Fitting a nanobody to a HAD family hydrolase

A tryptophan stands out at this site, set on a helix among other aromatic and aliphatic side chains. It belongs to our target, a HAD family hydrolase from a Chloroflexota bacterium. Every contact and binding effect here is estimated from modeled structures, with no experimental test.

Target: MIKAVLLDLFGTVVAYGDIEAGTREAWTGILDALRLLGADPPYEAFAADWQAQFLTPLRPEEDTEATLFLGKVLRLFRSYGLPEDRAAALHGVNACINAWDRHLALPEDVLPTLRALRERHALALVSNFDHPPCVRRLLKRLDLAPHFDAILISGELRIDKPDPRIFARALEMVGCAPEEALFVGDNLDADIAGARAVGCRAVLIDMQGRHGAYDGERITALGDLLGLLGS

Starting nanobody: QVQLVESGGGLVQAGGSLRLSCAASGFNFSEYAVRWYRQAPGKEREWVAAILPSGDKTYYADSVKGRFTISRDNAKNTVYLQMNSLKPEDTAVYYCNVVRFAFSSIEDSYWGQGTQVTVSA

This is the structural model for those sequences.
């Protein structure tokens, strides 16, 4: 019946560590890029301005960089009256991503679960992320990439969950109908509502226990899927 | 239990005003930024406005700048969209969306069910 399992990455396959400390460390990498160019706002003022870059879509004329993440960093520089220094922007992105990577962990049950699932299912990864090289590098470092028959990253496709087109693309790549696929993710909007809207079965993974009131299918570790699928 | 309930939509003539509300419960609202989106029939969902968690900075799409005002009352867990000088092209279902960012991605996101705004010529 289920022929494919579609998986979100962050908060699903890889777990977050200390979110508050990790976010501050990662965002300090972006702040350091401003400092290289001569601005030095207090962290709290910087953090507000950085969040604004994710709240407001890039205009078409702003979407000209290799990644959306770089475009947002350059827009941040403009908001401070600074030059669009691409080397400084890339330095800040790399510092941010490296700090974030130190706060990610691969739970011990993940690789055994992926191996067991592959015995009877095609696997796809479907991730919303503005800087695809980060995802590609993480998958290589953790030896995750060989487990997936398809890897979809929103920043490469310019299509984000919950847009039905990214789910349709994933289903096409694994060769099954929506009713033959299970989507697993930690985001109630992008993952769960998105997958259900295209006719997929959806399972919430809630590693941090933030959604105890959710009344649909819910697990707290990826390995729990094996019980749900009778493996 | 997370809830976002939009209200204040309705039918209004061009040039008129409406005030939308989005009441939040079941989470720490003051930690979240809020966005308003709208979706007209046959069109993609379109960003309209955003407000930071503190309420001290606001952002608007070019098509609504100067006519719409987003505000929030963290004590009441509510965000507002004051819509003035309404035009027929503002006709849409309006959605509130709350977001919190962590690291380099959205950590949490919740959407309301939407409220219909219809602007007659």
């Amino acid at each position: 019946m289920i022929k494919a399992v579609l998986l979100d990455l962050f908060g699903t396959v890889v777990a977050y560590g200390d979110i508050e400390a990790g976010t501050r460390e990662a965002w300090t990498g972006i702040l350091d890029a401003l400092r290289l160019l001569g601005a030095d706002p207090p962290y709290e003022a910087f953090a507000a301005d950085w969040q604004a870059q994710f709240l407001t879509p890039l205009r078409p004329e702003e979407d000209t960089e290799a990644t959306l993440f770089l475009g947002k960093v350059l827009r941040l520089f403009r908001s401070y009256g600074l030059p669009e220094d691409r080397a400084a922007a890339l330095h800040g992105v790399n510092a941010c991503i490296n700090a974030w990577d130190r706060h990610l962990a691969l739970p011990e049950d993940v690789l055994p679960t992926l191996r067991a699932l592959r015995e009877r299912h095609a696997l796809a990864l479907v991730s919303n992320f503005d800087h695809p090289p980060c995802v590609r590098r993480l998958l290589k470092r953790l030896d995750l990439a060989p487990h997936f028959d398809a890897i979809l990253i929103s920043g490469e496709l310019r299509i984000d969950k919950p847009d039905p087109r990214i789910f349709a693309r994933a289903l096409e790549m694994v060769g099954c109908a929506p009713e033959e696929a299970l989507f697993v993710g930690d985001n109630l909007d992008a993952d769960i509502a998105g997958a259900r809207a295209v006719g997929c079965r959806a399972v919430l993974i809630d590693m941090q226990g933030r959604h105890g009131a959710y009344d649909g299918e819910r697990i707290t570790a990826l390995g729990d899927l094996l019980g749900l699928l009778g493996s | 239990q997370v809830q976002l309930v939009e209200s204040g939509g309705g039918l209004v003539q061009a040039g008129g005003s409406l005030r939308l509300s989005c009441a939040a419960s079941g989470f720490n609202f003051s930690e979240y930024a809020v966005r308003w989106y709208r979706q007209a029939p046959g069109k993609e969902r379109e960003w309209v406005a955003a407000i930071l968690p503190s309420g001290d900075k606001t952002y608007y799409a070019d098509s609504v700048k100067g006519r719409f005002t987003i505000s929030r009352d963290n004590a009441k867990n509510t965000v507002y969209l004051q819509m003035n000088s309404l035009k027929p092209e503002d006709t849409a279902v309006y959605y509130c969306n709350v977001v919190r960012f962590a690291f380099s991605s959205i950590e949490d996101s919740y959407w309301g069910q939407g409220t219909q705004v219809t602007v007659s010529a």

Numbering is sequential along each chain, rather than by an antibody scheme. Edits always refer to the binder, while three-letter names, like that tryptophan, Trp100, are the target's unless marked otherwise. Each mutant is compared with the template, the best design so far.

We begin in CDR3 with F101Y, S104F and D108Q. The old residues touch, respectively, Trp27 and Leu55, the aromatic cluster around Trp100, and Arg210. The result is a predicted loss. The new phenylalanine reaches Cys96 and Ile97, but the Trp27 contact and an Arg210 salt bridge disappear, which may outweigh that.

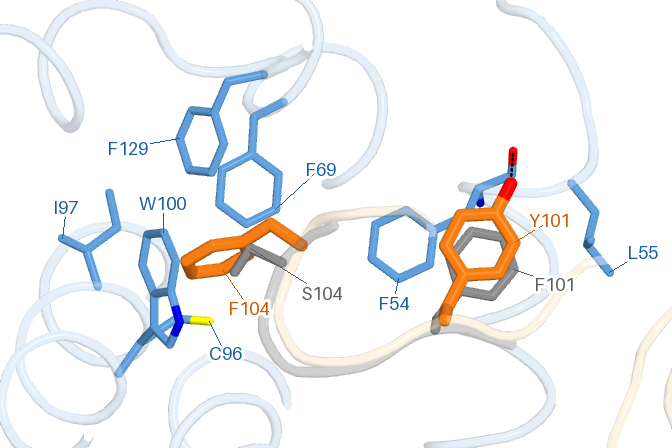
S104F and F101Y near Phe54 and Trp100, with old side chains gray, new ones orange and target residues blue. These views use one predicted model apiece and draw its polar contacts as dashes; only those that persist from model to model count as bonds in the text.

R35K changes a CDR1 arginine resting on Leu55, and S109P a serine grazing Asn187 and Asp189. This mutant is expected to be a much weaker binder. Lysine still meets Leu55 and proline meets Asn187, but a framework salt bridge to Arg59 goes. Perhaps proline strains CDR3.

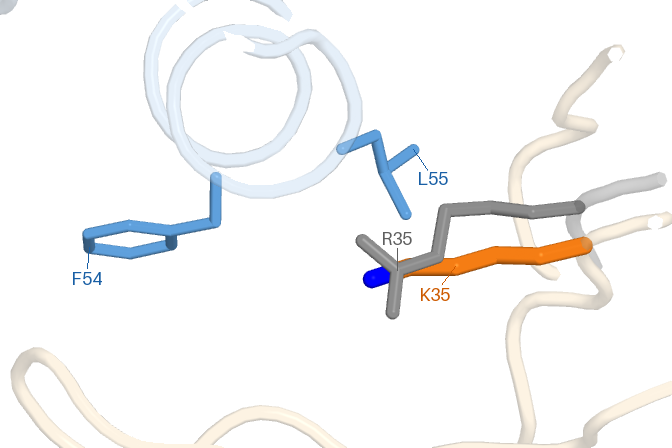
R35K beside Phe54 and Leu55.

F101Q and F103E replace two rings, one against Trp27 and Leu55, the other against Tyr16, Ile19 and Trp100. A large predicted loss follows. Backbone hydrogen bonds from 103 to Thr23 and Trp27 survive, but both side chains touch less, and their polar ends probably suit this oily surface poorly.

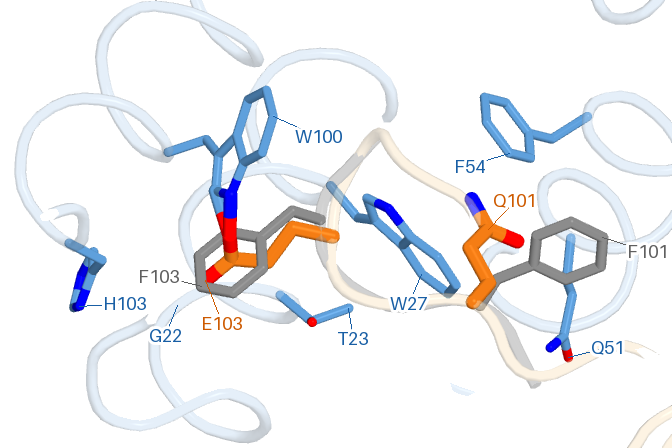
F103E and F101Q near Thr23, Trp27 and Trp100.

E31K and S54I alter residues without steady contacts, while F103G and S104P alter two beside Trp100. The combination brings a predicted gain and becomes the template. Lysine pairs with Glu20, glycine keeps both backbone bonds, and proline adds Ile97 to the contacts at 104. Glycine and proline may favor a snug turn, though no edit can be credited alone.

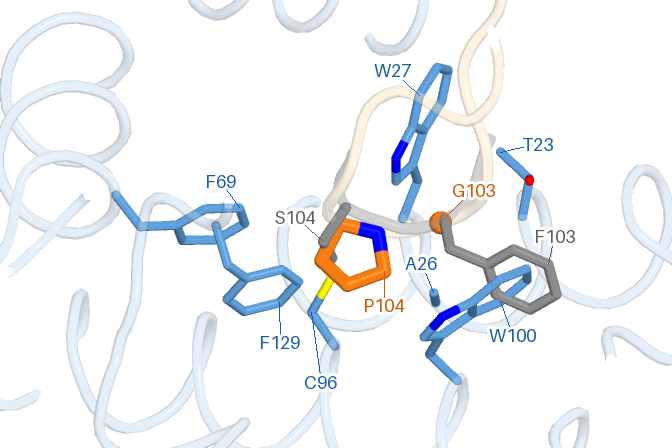
F103G and S104P near Trp27, Phe69 and Trp100.

Next come K57N, V99F, R100F and G103L, at residues that pair with Asp49, touch Leu55, brush Glu20 and bond to Thr23 and Trp27, respectively. The predicted loss is large. The model cannot place this binder reliably, so contacts offer no explanation.

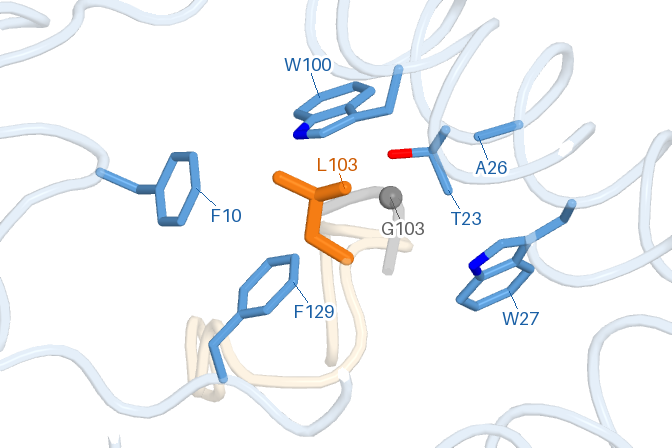
G103L near Thr23, Trp27 and Trp100.

G103K and P104Y change the glycine and proline by Trp27 and Trp100, and S109A changes a serine whose backbone bonds to Asn187. We get a much weaker expected binder. Lysine and tyrosine add hydrogen bonds to Tyr16 and Ile97, but the Asn187 bond and neighboring contacts vanish. The extra bulk may displace the loop.

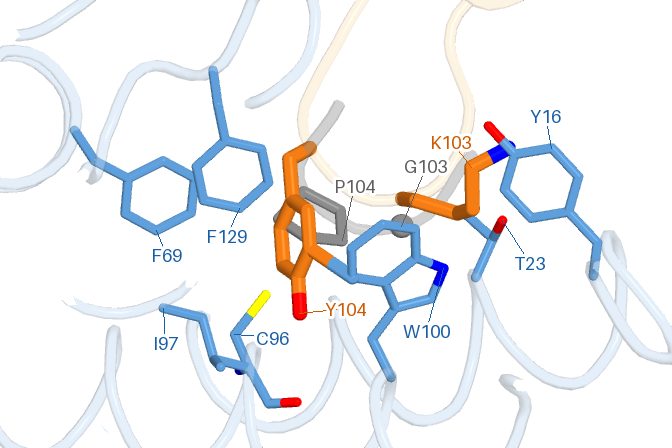
P104Y and G103K near Tyr16, Ile97 and Trp100.

S105N edits a serine against Phe129, and Y110E a tyrosine skimming Asp189 and His211. Together they give a large predicted loss. Asparagine reaches Phe10, but nearby backbone bonds to Asn187 and Asp189 break, possibly because the acidic Asp189 repels glutamate.

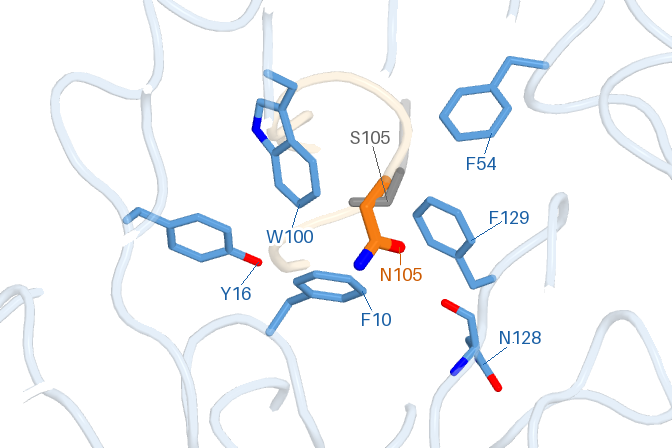
S105N beside Phe10 and Phe129.

P53D replaces a CDR2 proline just short of Gln51, and E107I a glutamate lying against Tyr16 and Ile19. This one is expected to be a stronger binder, and both edits carry forward. Aspartate hydrogen-bonds to Gln51, while isoleucine keeps the same neighbors and is plausibly a better match for their nonpolar surfaces.

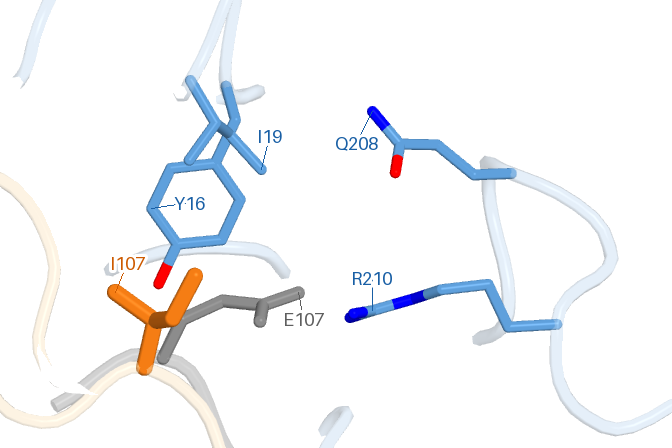
E107I beside Tyr16 and Ile19.

L52F enlarges a leucine touching Ala48, Gln51 and Ala52, while G103D edits the glycine bonded to Thr23 and Trp27. The outcome is a large predicted loss. Phenylalanine trades Ala48 for Leu55, and aspartate loses both backbone bonds, suggesting that the loop no longer seats well.

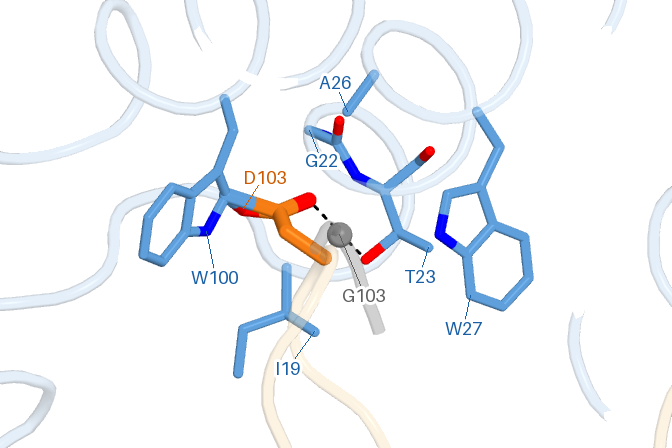
G103D near Thr23, Trp27 and Trp100.

Y59G and Y110G remove tyrosines resting on Ala52 and Leu188. A weaker binder is expected. Neither glycine holds a steady contact, and the binder's framework Trp47 leaves Thr56 and Pro57. The rings probably help support the edges of the interface.

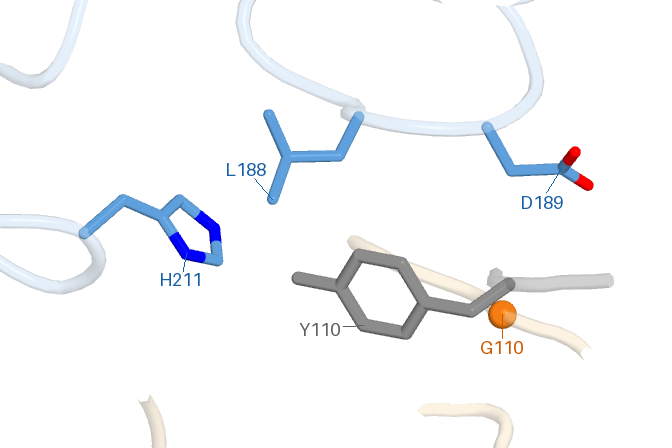
Y110G near Leu188, Asp189 and His211.

R100S, A102V and I106L change an arginine close to the similarly charged Arg210, an alanine grazing Trp100 and an isoleucine on Leu55. The trio produces a large predicted loss. Valine meets Tyr16, Ile19 and Trp100, but leucine moves to Phe10 and Phe129, and the Glu20 salt bridge breaks. A rearranged CDR3 may be the cost.

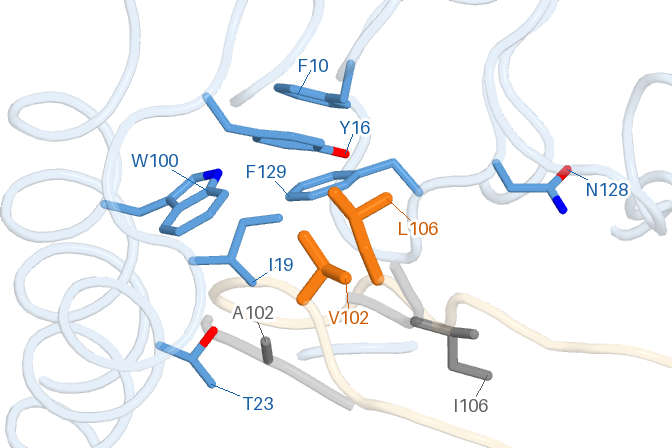
A102V and I106L near Phe10, Tyr16, Trp100 and Phe129.

L52T swaps the leucine over Ala48, Gln51 and Ala52, and S109T the serine bonded to Asn187. Here there is a predicted gain, so the template takes both. Threonine at 109 hydrogen-bonds to Asn187 and Asp189, while the smaller residue at 52 may let CDR2 settle, as position 53 adds a backbone bond to Gln51.

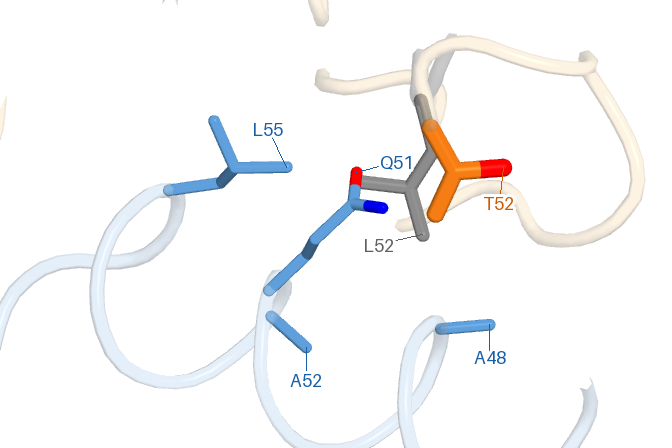
L52T beside Ala48, Gln51 and Ala52.

G55R replaces a glycine with no steady partner, and K57R the lysine paired with Asp49. The pair is expected to bind much more weakly. The new arginines touch Glu44 and preserve the Asp49 bridge, yet the framework loses Thr56 and Pro57, hinting at a shifted pose.

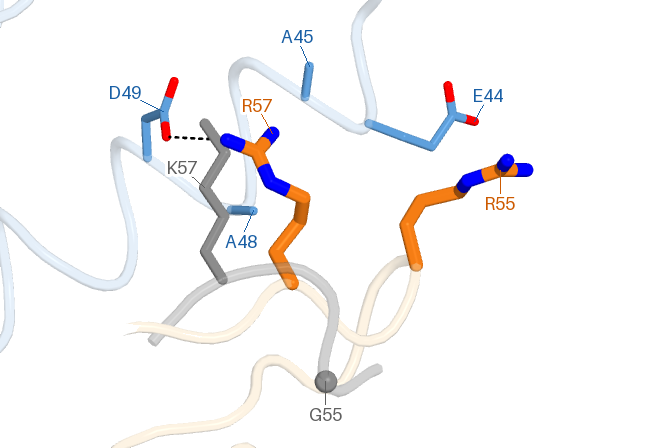
K57R and G55R near Glu44 and Asp49.

T52S, P104V and D108E alter residues touching Ala48 and Gln51, the Trp100 cluster, and Arg210 and His211, respectively. These add up to a predicted loss. Serine gives up Ala48, valine gives up Phe69, and glutamate keeps the salt bridge without the His211 bond. Even similar side chains seem to fit less closely.

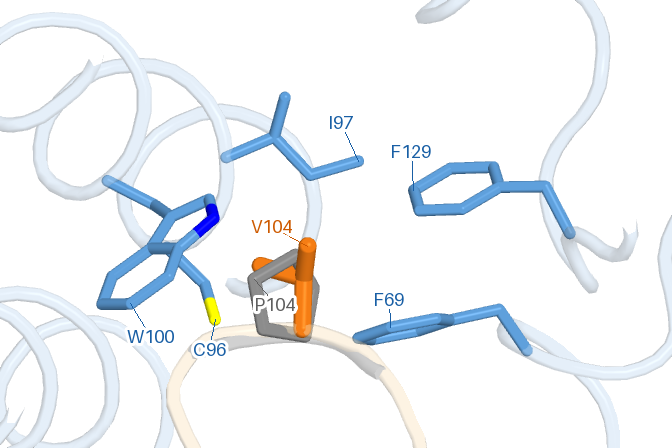
P104V near Phe69, Trp100 and Phe129.

D53S edits the aspartate bonded to Gln51, G55R the glycine lacking contacts, and F101V the ring against Trp27, Gln51, Phe54 and Leu55. The mutant shows a predicted gain and becomes the template. Serine keeps the Gln51 bonds, arginine touches Ala45, and valine retains all but Leu55. The binder's Ile54 now reaches Trp27, perhaps using space the ring vacated. G55R also appeared in a losing mutant, so its own effect is unclear.

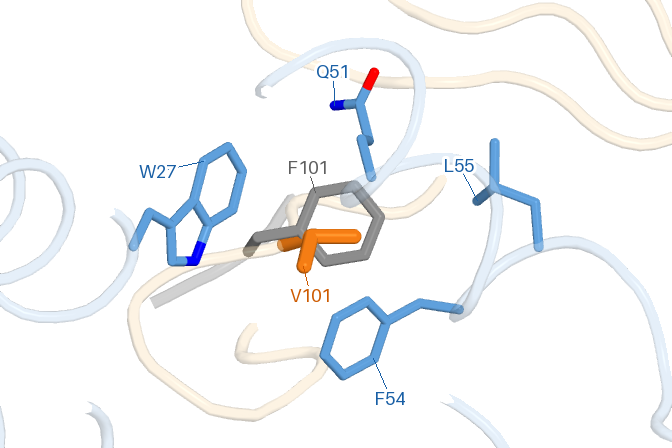
F101V beside Trp27, Gln51 and Phe54.

That design is the best overall, with a confidently modeled interface, and is expected to be a far stronger binder than the start. It carries E31K, L52T, P53S, S54I, G55R, F101V, F103G, S104P, E107I and S109T.

Final nanobody: QVQLVESGGGLVQAGGSLRLSCAASGFNFSKYAVRWYRQAPGKEREWVAAITSIRDKTYYADSVKGRFTISRDNAKNTVYLQMNSLKPEDTAVYYCNVVRVAGPSIIDTYWGQGTQVTVSA

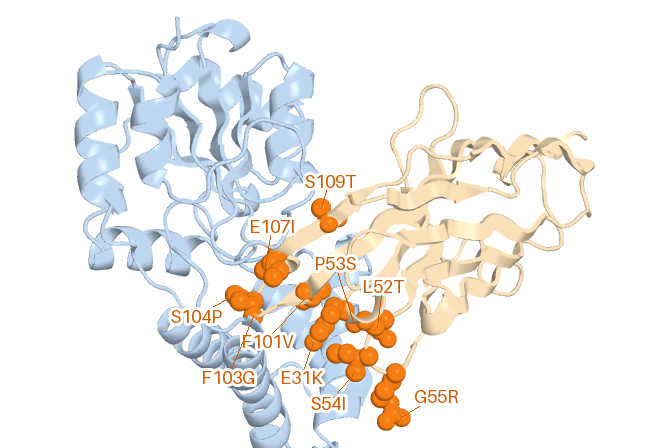
The final complex, with the target pale blue, the binder pale orange and changed side chains as orange spheres.

So what does this target want? Although edits were always tested in groups, the predictions favor a compact, largely nonpolar CDR3: valine at 101 against Trp27, glycine at 103 offering its backbone to Thr23 and Trp27, proline at 104 against Trp100, and isoleucine at 107 against Tyr16 and Ile19. In CDR2 they favor threonine at 52, a small hydrogen-bonding residue at 53 for Gln51, and isoleucine at 54.

Around that core, the favored design keeps tyrosines at 59 and 110, threonine at 109, and framework tryptophans against Pro57 and Asp189. Its charges are complementary, with lysines at 31 and 57 for Glu20 and Asp49, and aspartate at 108 for Arg210. The predictions argue against charge at 103, aromatic rings at 104, polar groups at 101, and substitutions that pull the framework away from Thr56 and Pro57.